How does a protein grip a surface where greasy side chains lie among charged ones? Burying hydrocarbon is favorable, but burying a charge without a partner is costly. The helices and loops of this site, on a DUF559 domain-containing protein from Parviterribacteraceae bacterium J379, pose that problem to a nanobody. All structures and changes in binding here come from prediction, not measurement.

Target: MPAGAGIARLRQYTRRYAHLPMGRTKSDAEALGLAVLDGVGIRIPSVNIKVAGEEADYVWHDARWIVEIDSRRWHHPAEDARKTAVWEHAGWTVRRVLSDDVYDRPHRLLAAIPPHLHQ

Starting nanobody: QVQLQESGGGLVQAGESLRLSCAASGGTSGIVLMGWFRQAPGKEREFVASIIKSGITRYAMDFVKGRFTISRDNSKNTLYLQMNSLKPEDTAVYYCAAAVLLDVGGPGVLELYWGQGTQVTVSS

A model of the two together, with the target as the first chain:
């Protein structure tokens, strides 16, 4: 797998763009999520770093807070639960946001970040 | 409504450089992301590069490795793409795009706006 998967495509529907393809990768959703947070003035988290030995998508270290951007293909809930348990045992708050929600319902991402960052 | 106007396309020889510009106007305060996409004849529109308001950039890995640089001037609401060492494979219509976050206090809506495109043709 090549390193550095980028934002492949932004998929938004407008009246002028009604028939777009439906490809939505996890890395695209992660990048769009950063854009949303940055755009409303929320401090950008650390991205794709290890916490307690497990790679987390968004990390606010000072708040001990993790947000995971989960794909629709979460057919391995035991692995997700295991990672969450590892982080929670280490004293972290963990929230999970569906990657599709970053595109379709960005307020769900905004609701998942450390509450004090909404200032 | 956000309006996007690209400029800077043209015909160049392989190995030369070109700088694209995209001026954004209208309701630009909600722009969270700007980017460049391109579409070659007979192909789907594909991502090239993007930049968020604070300046973090992303690039498509497979074909822009080290040759293209995206930047933006927030004071002018203008997006740039510096394209160096151009190859015939870079021949395409290049589109500017902006993602706008609306209704932030409510459910939130992302809308994507596109420019009309600028042709880049690289001859060997």
């Amino acid at each position: 797998m090549p390193a550095g998967a980028g934002i492949a495509r932004l998929r938004q529907y407008t009246r002028r763009y009604a028939h777009l393809p439906m490809g939505r990768t996890k890395s695209d959703a992660e990048a769009l999520g950063l854009a949303v947070l940055d755009g409303v003035g929320i401090r950008i988290p650390s991205v794709n770093i290890k916490v307690a030995g497990e790679e987390a998508d968004y990390v606010w270290h000072d708040a001990r807070w993790i947000v995971e951007i989960d794909s629709r293909r979460w057919h391995h809930p035991a692995e997700d639960a295991r990672k969450t348990a590892v982080w929670e045992h280490a004293g972290w708050t963990v929230r999970r946001v569906l990657s599709d929600d970053v595109y379709d319902r960005p307020h769900r991402l905004l609701a998942a970040i450390p509450p004090h960052l909404h200032q | 409504q956000v309006q996007l106007q690209e400029s800077g396309g043209g015909l160049v020889q392989a190995g030369e450089s070109l700088r694209l510009s995209c001026a954004a106007s209208g309701g630009t305060s909600g722009i969270v992301l700007m980017g460049w996409f391109r579409q070659a004849p007979g192909k789907e529109r594909e991502f090239v590069a993007s930049i968020i308001k604070s300046g973090i950039t992303r690039y498509a890995m497979d074909f822009v490795k080290g040759r293209f640089t995206i930047s933006r001037d927030n004071s002018k609401n203008t997006l740039y793409l510096q394209m160096n060492s151009l190859k015939p494979e870079d021949t395409a219509v290049y589109y500017c795009a902006a993602a706008v976050l609306l209704d932030v206090g409510g459910p939130g809506v992302l809308e994507l706006y596109w420019g009309q495109g600028t042709q880049v043709t690289v001859s060997s």

Residues are numbered sequentially along each chain, not by an antibody scheme. Substitutions are always in the binder, whose variable loops are CDR1, CDR2 and CDR3, and each candidate is built from and compared with the best design so far.

Problem: What happens with I52R and S54Y in CDR2, plus G106T and V109T in CDR3?

Solution: The modelled interface deteriorates sharply, leaving no reliable pose. In the starting binder, I52 rests against target A35 and D38, S54 hydrogen-bonds to D38, and the CDR3 pair only graze the target. Bulkier side chains may crowd D38, but no single substitution can be blamed.

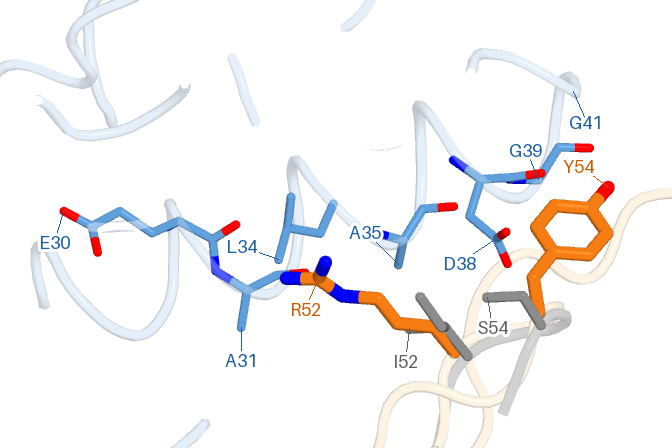
I52R and S54Y near target A35 and D38, with old side chains gray, new ones orange and target residues blue. Dashes in these pictures mark polar contacts in a single prediction; some don't hold up in repeat predictions, and the text doesn't count them.

Problem: What does G108L in CDR3 do?

Solution: It improves the modelled interface and is carried forward. Glycine brushes target D104, P106 and H107; leucine brushes P106, H107 and L110. The pose shifts, and binder P107 loses its backbone hydrogen bond to target H107. Such light contacts do not clearly explain the gain.

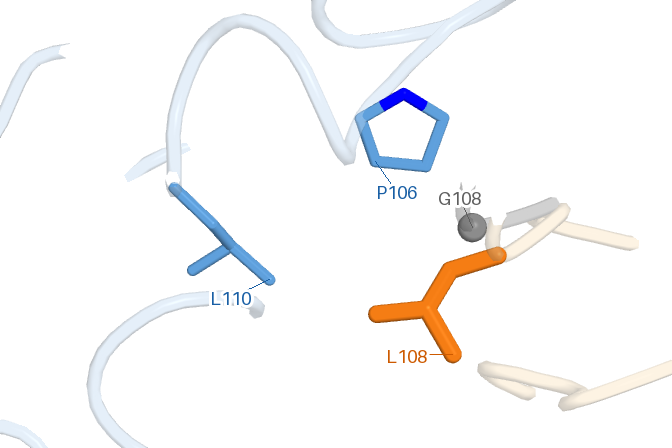
G108L with target P106 and L110.

Problem: How do V32Y, S54Y, R58H and L112I, spanning all three loops, fare?

Solution: Together they make the modelled interface deteriorate severely, and no trustworthy pose emerges. Before the change, binder V32 sits on target A35 and G39, S54 hydrogen-bonds to D38, and L112 lies against target L20. Binder R58 touches target A31 and forms a salt bridge with D28, which shorter, mostly neutral histidine would probably lose. Any of these substitutions could contribute.

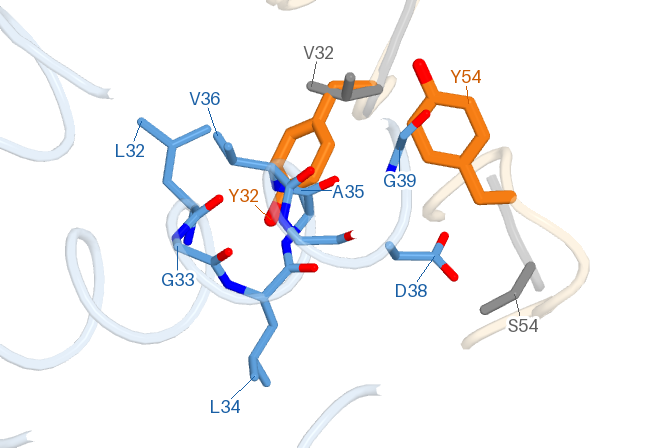
V32Y and S54Y near target A35, D38 and G39.

Problem: What about R58H in CDR2 with L101V, V109L and L110D in CDR3?

Solution: A large deterioration follows, with no dependable model of the complex. Besides risking the salt bridge, this candidate shortens binder L101, which meets target P106, and enlarges V109, which skims it. It also puts a charge where binder L110 lies against target L32, plausibly a costly burial, though the effects cannot be separated.

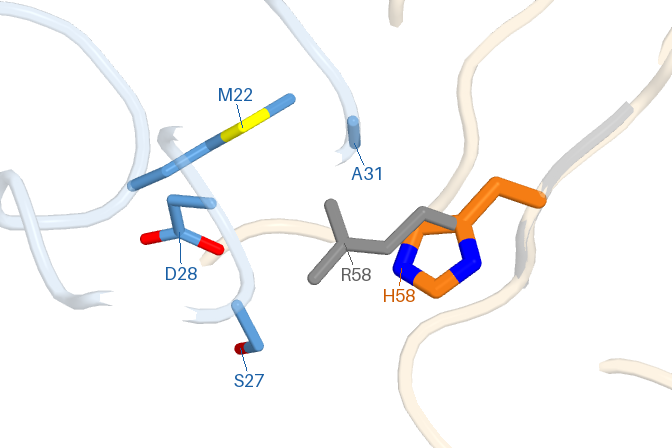
R58H near target S27, D28 and A31.

Problem: How does the polar substitution L108Q in CDR3 compare?

Solution: The modelled interface holds about level, so leucine stays. Where leucine makes glancing contacts, glutamine settles against target L110, and in the shifted pose binder L110 gains target P106. Position 108 apparently need not be strictly hydrophobic.

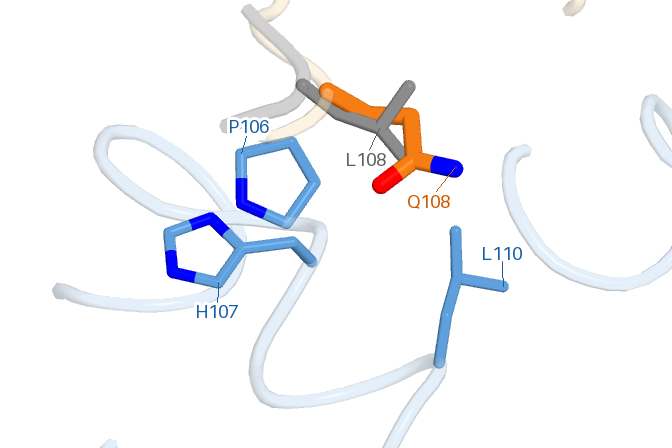
L108Q with target P106, H107 and L110.

Problem: What does V32Y in CDR1 do alone?

Solution: The modelled interface deteriorates drastically, and the pose becomes uncertain. Valine lies against target A35 and G39, whose small size lets the binder come close to the helix, probably too close for an aromatic ring. This substitution alone could account for the earlier decline of the candidate containing it.

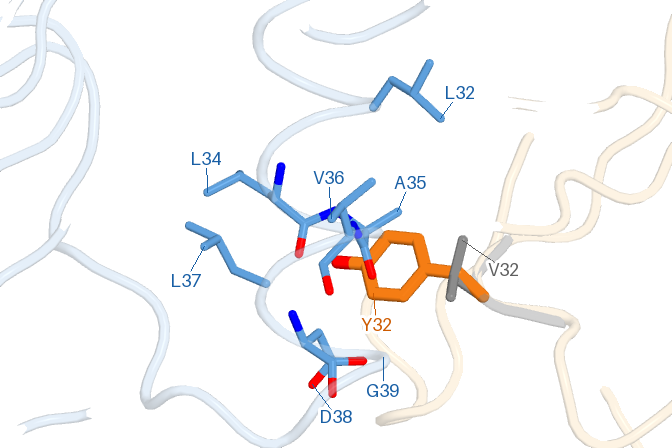
V32Y near target A35, V36 and G39.

Problem: And the compact V32P?

Solution: Again the modelled interface deteriorates greatly. Proline still touches target A35 and G39, but the pose moves, and binder L101 trades target P106 for V36. The contacts hardly explain so large a loss; proline's constrained backbone may distort CDR1.

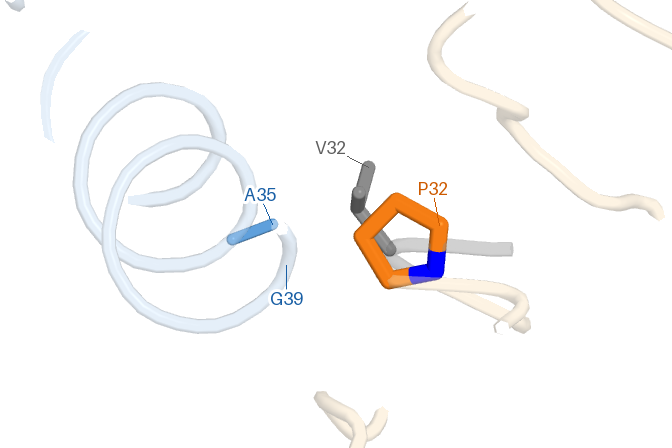
V32P with target A35 and G39.

Problem: What comes of placing a charge in CDR3 with L112K?

Solution: Little changes in the modelled interface's standing, and the substitution is not kept. Leucine's contact with target L20 gives way to lysine's with H19, while binder W114 gains target A18. The new contacts may offset the lost one.

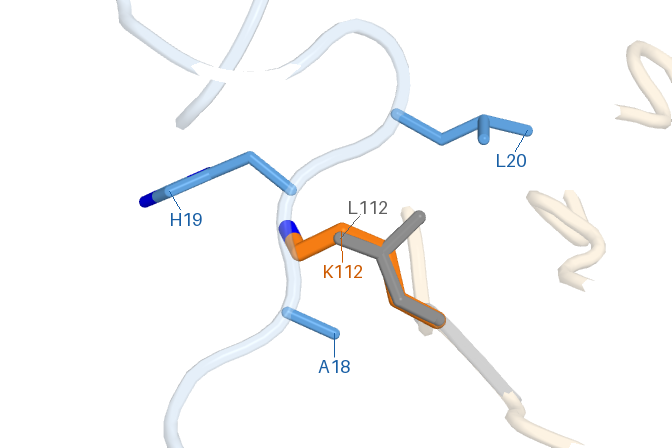
L112K with target A18, H19 and L20.

Problem: How does the combination of V32L, L33N, K53E and L112H fare?

Solution: The modelled interface deteriorates steeply, with no credible pose. The original binder V32 and L33 both cover target A35, and L112 meets target L20; this candidate reshapes or polarizes all of them. Binder K53 makes a backbone hydrogen bond to target D38, so glutamate there might bring like charges together. The individual effects remain unresolved.

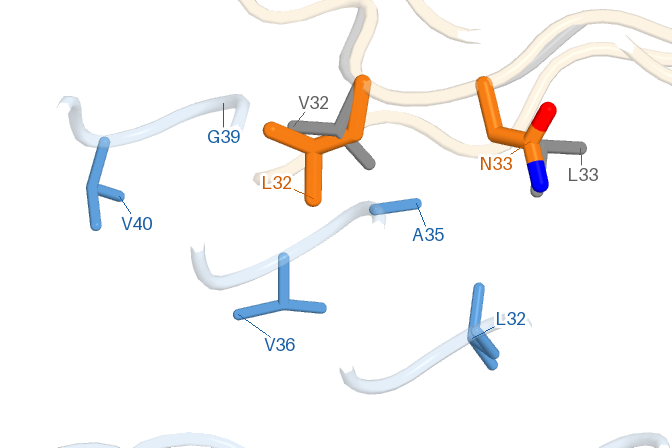
V32L and L33N near target A35, V36 and G39.

Problem: What is the effect of A99V in CDR3?

Solution: The modelled interface improves, and valine joins L108 in the best design so far. Like alanine, it only grazes target L32, but the pose adjusts and binder L110 gains target Y103. The benefit may be indirect, through the way the loop sits.

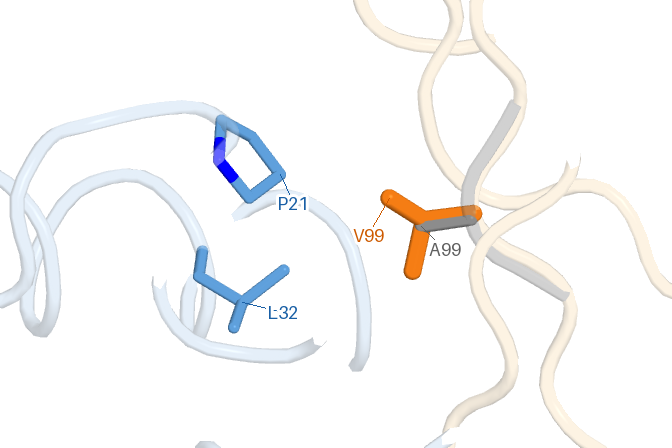
A99V with target P21 and L32.

Problem: What follows from V32I in CDR1 with D103L, P107E and E111Y in CDR3?

Solution: This set improves the modelled interface, and all four are retained. Binder I32 keeps target A35 and G39 and adds V36, while Y111 lies against target L10, which glutamate only brushed. Binder position 103 has no lasting contact before or after, and 107 loses its faint touch on target H107. As the pose shifts, binder L101 leaves target P106 and binder L110 leaves target V36. The added nonpolar packing may outweigh these losses, but the credit belongs to the group.

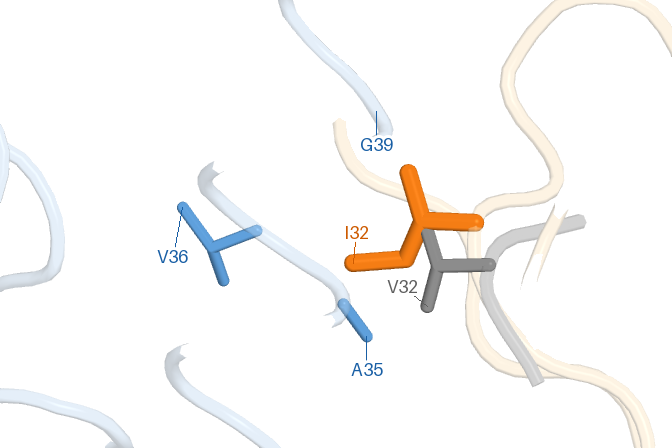
V32I with target A35, V36 and G39.

Problem: Does trimming CDR2 with I56V matter?

Solution: The modelled interface is essentially unchanged in quality, so isoleucine remains. The shorter side chain loosens its contact with target I44, while a shift in pose returns binder L110 to target V36, perhaps compensating.

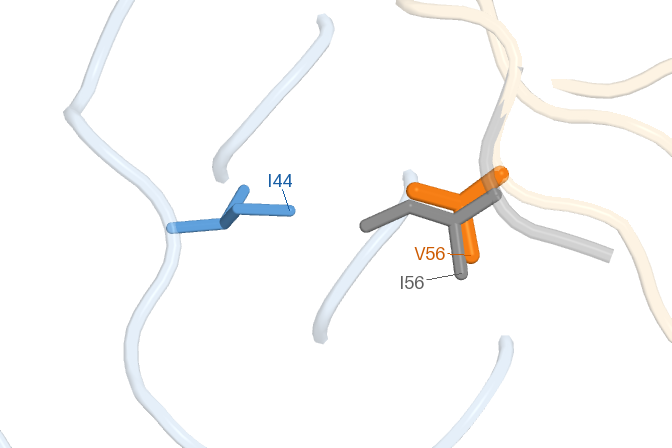
I56V with target I44.

Problem: What results from K53D and S54Y in CDR2 with L110K and L112F in CDR3?

Solution: The deterioration is large, and the complex cannot be modelled with confidence. Binder K53 and S54 previously hydrogen-bond to target D38, binder L110 nestles against target L32 and Y103, and L112 meets target L20. Repulsion or crowding at D38 and a buried lysine are all possible causes.

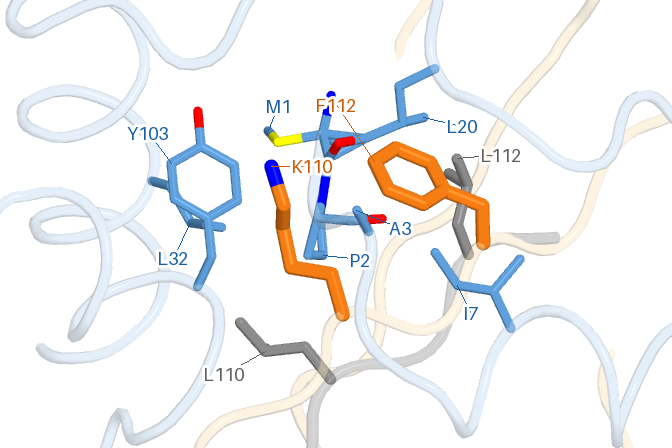
L110K and L112F near target L20, L32 and Y103.

Problem: What if the reversions I32V, V99A and Y111E accompany L112V?

Solution: The modelled interface deteriorates. Binder position 32 loses target V36, 111 loses L10, and 112 retains only a light touch on L20; 99 still grazes target L32. In the altered pose, binder L110 leaves target Y103, although binder L101 and L108 gain target P106. Thinner nonpolar packing is a reasonable explanation for the set.

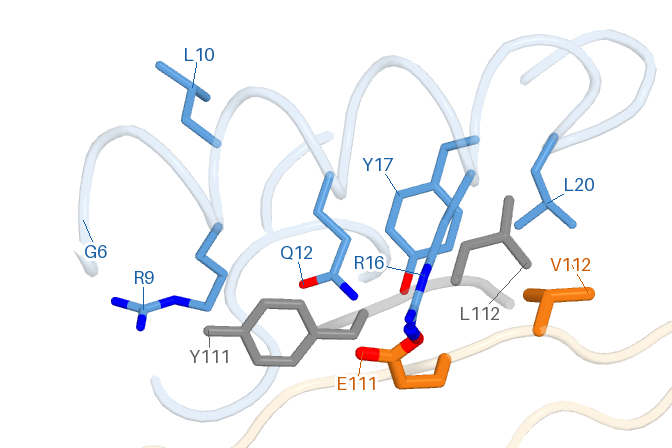
L112V and Y111E near target L10 and L20.

Problem: How do L33Y, R58K, Y111P and Y113F perform?

Solution: Here the modelled interface deteriorates despite some new contacts. Binder Y33 adds target M22 to A35, and with the pose shift, binder V99 gains target L32 while V104 and V109 reach target I7. However, K58 hydrogen-bonds to the backbone of target S27 without arginine's salt bridge to D28 or contact with A31. Binder P111 only skims target L10 and T14, and F113 moves from L10 to target Y13. Binder I32 also loses target G39, and L112 loses L20. These losses apparently dominate, though none is isolated.

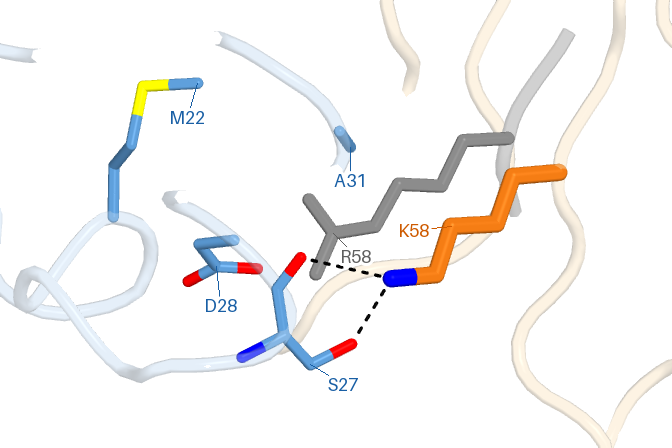
R58K with target S27, D28 and A31.

Problem: What does L108M in CDR3 bring?

Solution: The modelled interface neither improves nor deteriorates appreciably, and leucine is kept. Methionine exchanges target H107 for P106 and L110, and the shifted pose brings binder L112 to target Y13. As with glutamine, a sizeable side chain of different shape seems acceptable here.

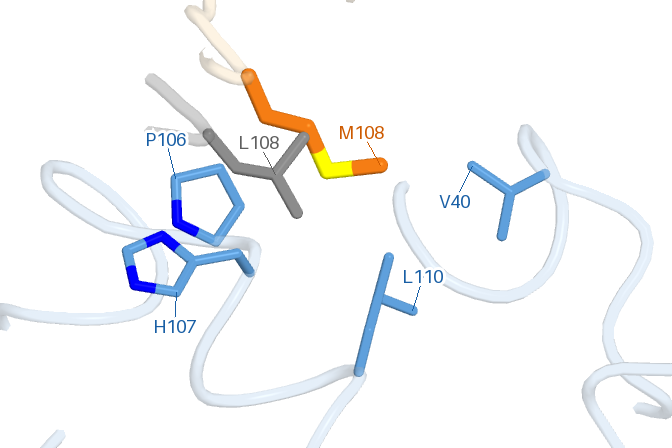
L108M with target P106, H107 and L110.

The best design overall carries V32I, A99V, D103L, P107E, G108L and E111Y. Its modelled interface is confidently predicted and greatly improved over the start.

Final nanobody: QVQLQESGGGLVQAGESLRLSCAASGGTSGIILMGWFRQAPGKEREFVASIIKSGITRYAMDFVKGRFTISRDNSKNTLYLQMNSLKPEDTAVYYCAAVVLLLVGGELVLYLYWGQGTQVTVSS

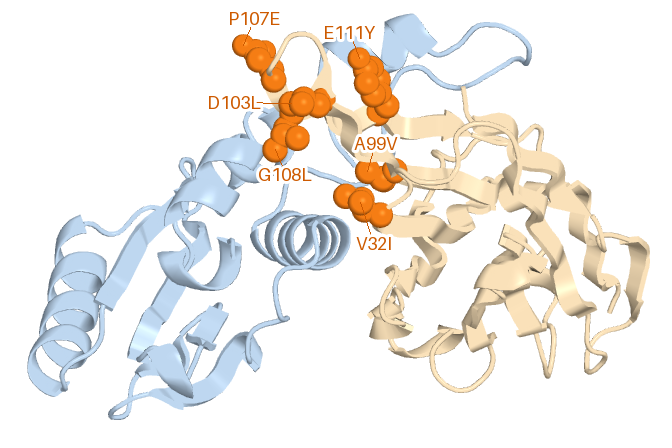
The final complex, with the target pale blue, the binder pale orange and side chains that differ from the start as orange spheres.

For this target, the predictions favor broad nonpolar packing alongside specific polar contacts. Against target A35, V36 and G39, binder position 32 suits isoleucine or valine, and should avoid tyrosine and proline. In CDR3, they favor valine over alanine at 99 and leucine over glycine at 108, where glutamine and methionine do about as well. Position 112 tolerates lysine, and 56 in CDR2 tolerates valine.

The modelled interface also rests on binder L33 and I52 against target A35, binder L110 against target L32 and Y103, and binder Y111 and Y113 against target L10. Framework residues F37, R45, F47 and W114 cover the target loop from L20 to M22. The polar anchors are binder S54 and the K53 backbone at target D38, and binder R58 at target S27 and D28.

The predictions argue for preserving these anchors and avoiding tyrosine at binder position 54, acids at 53, replacement of R58 and charge at 110, although those warnings come only from combined substitutions.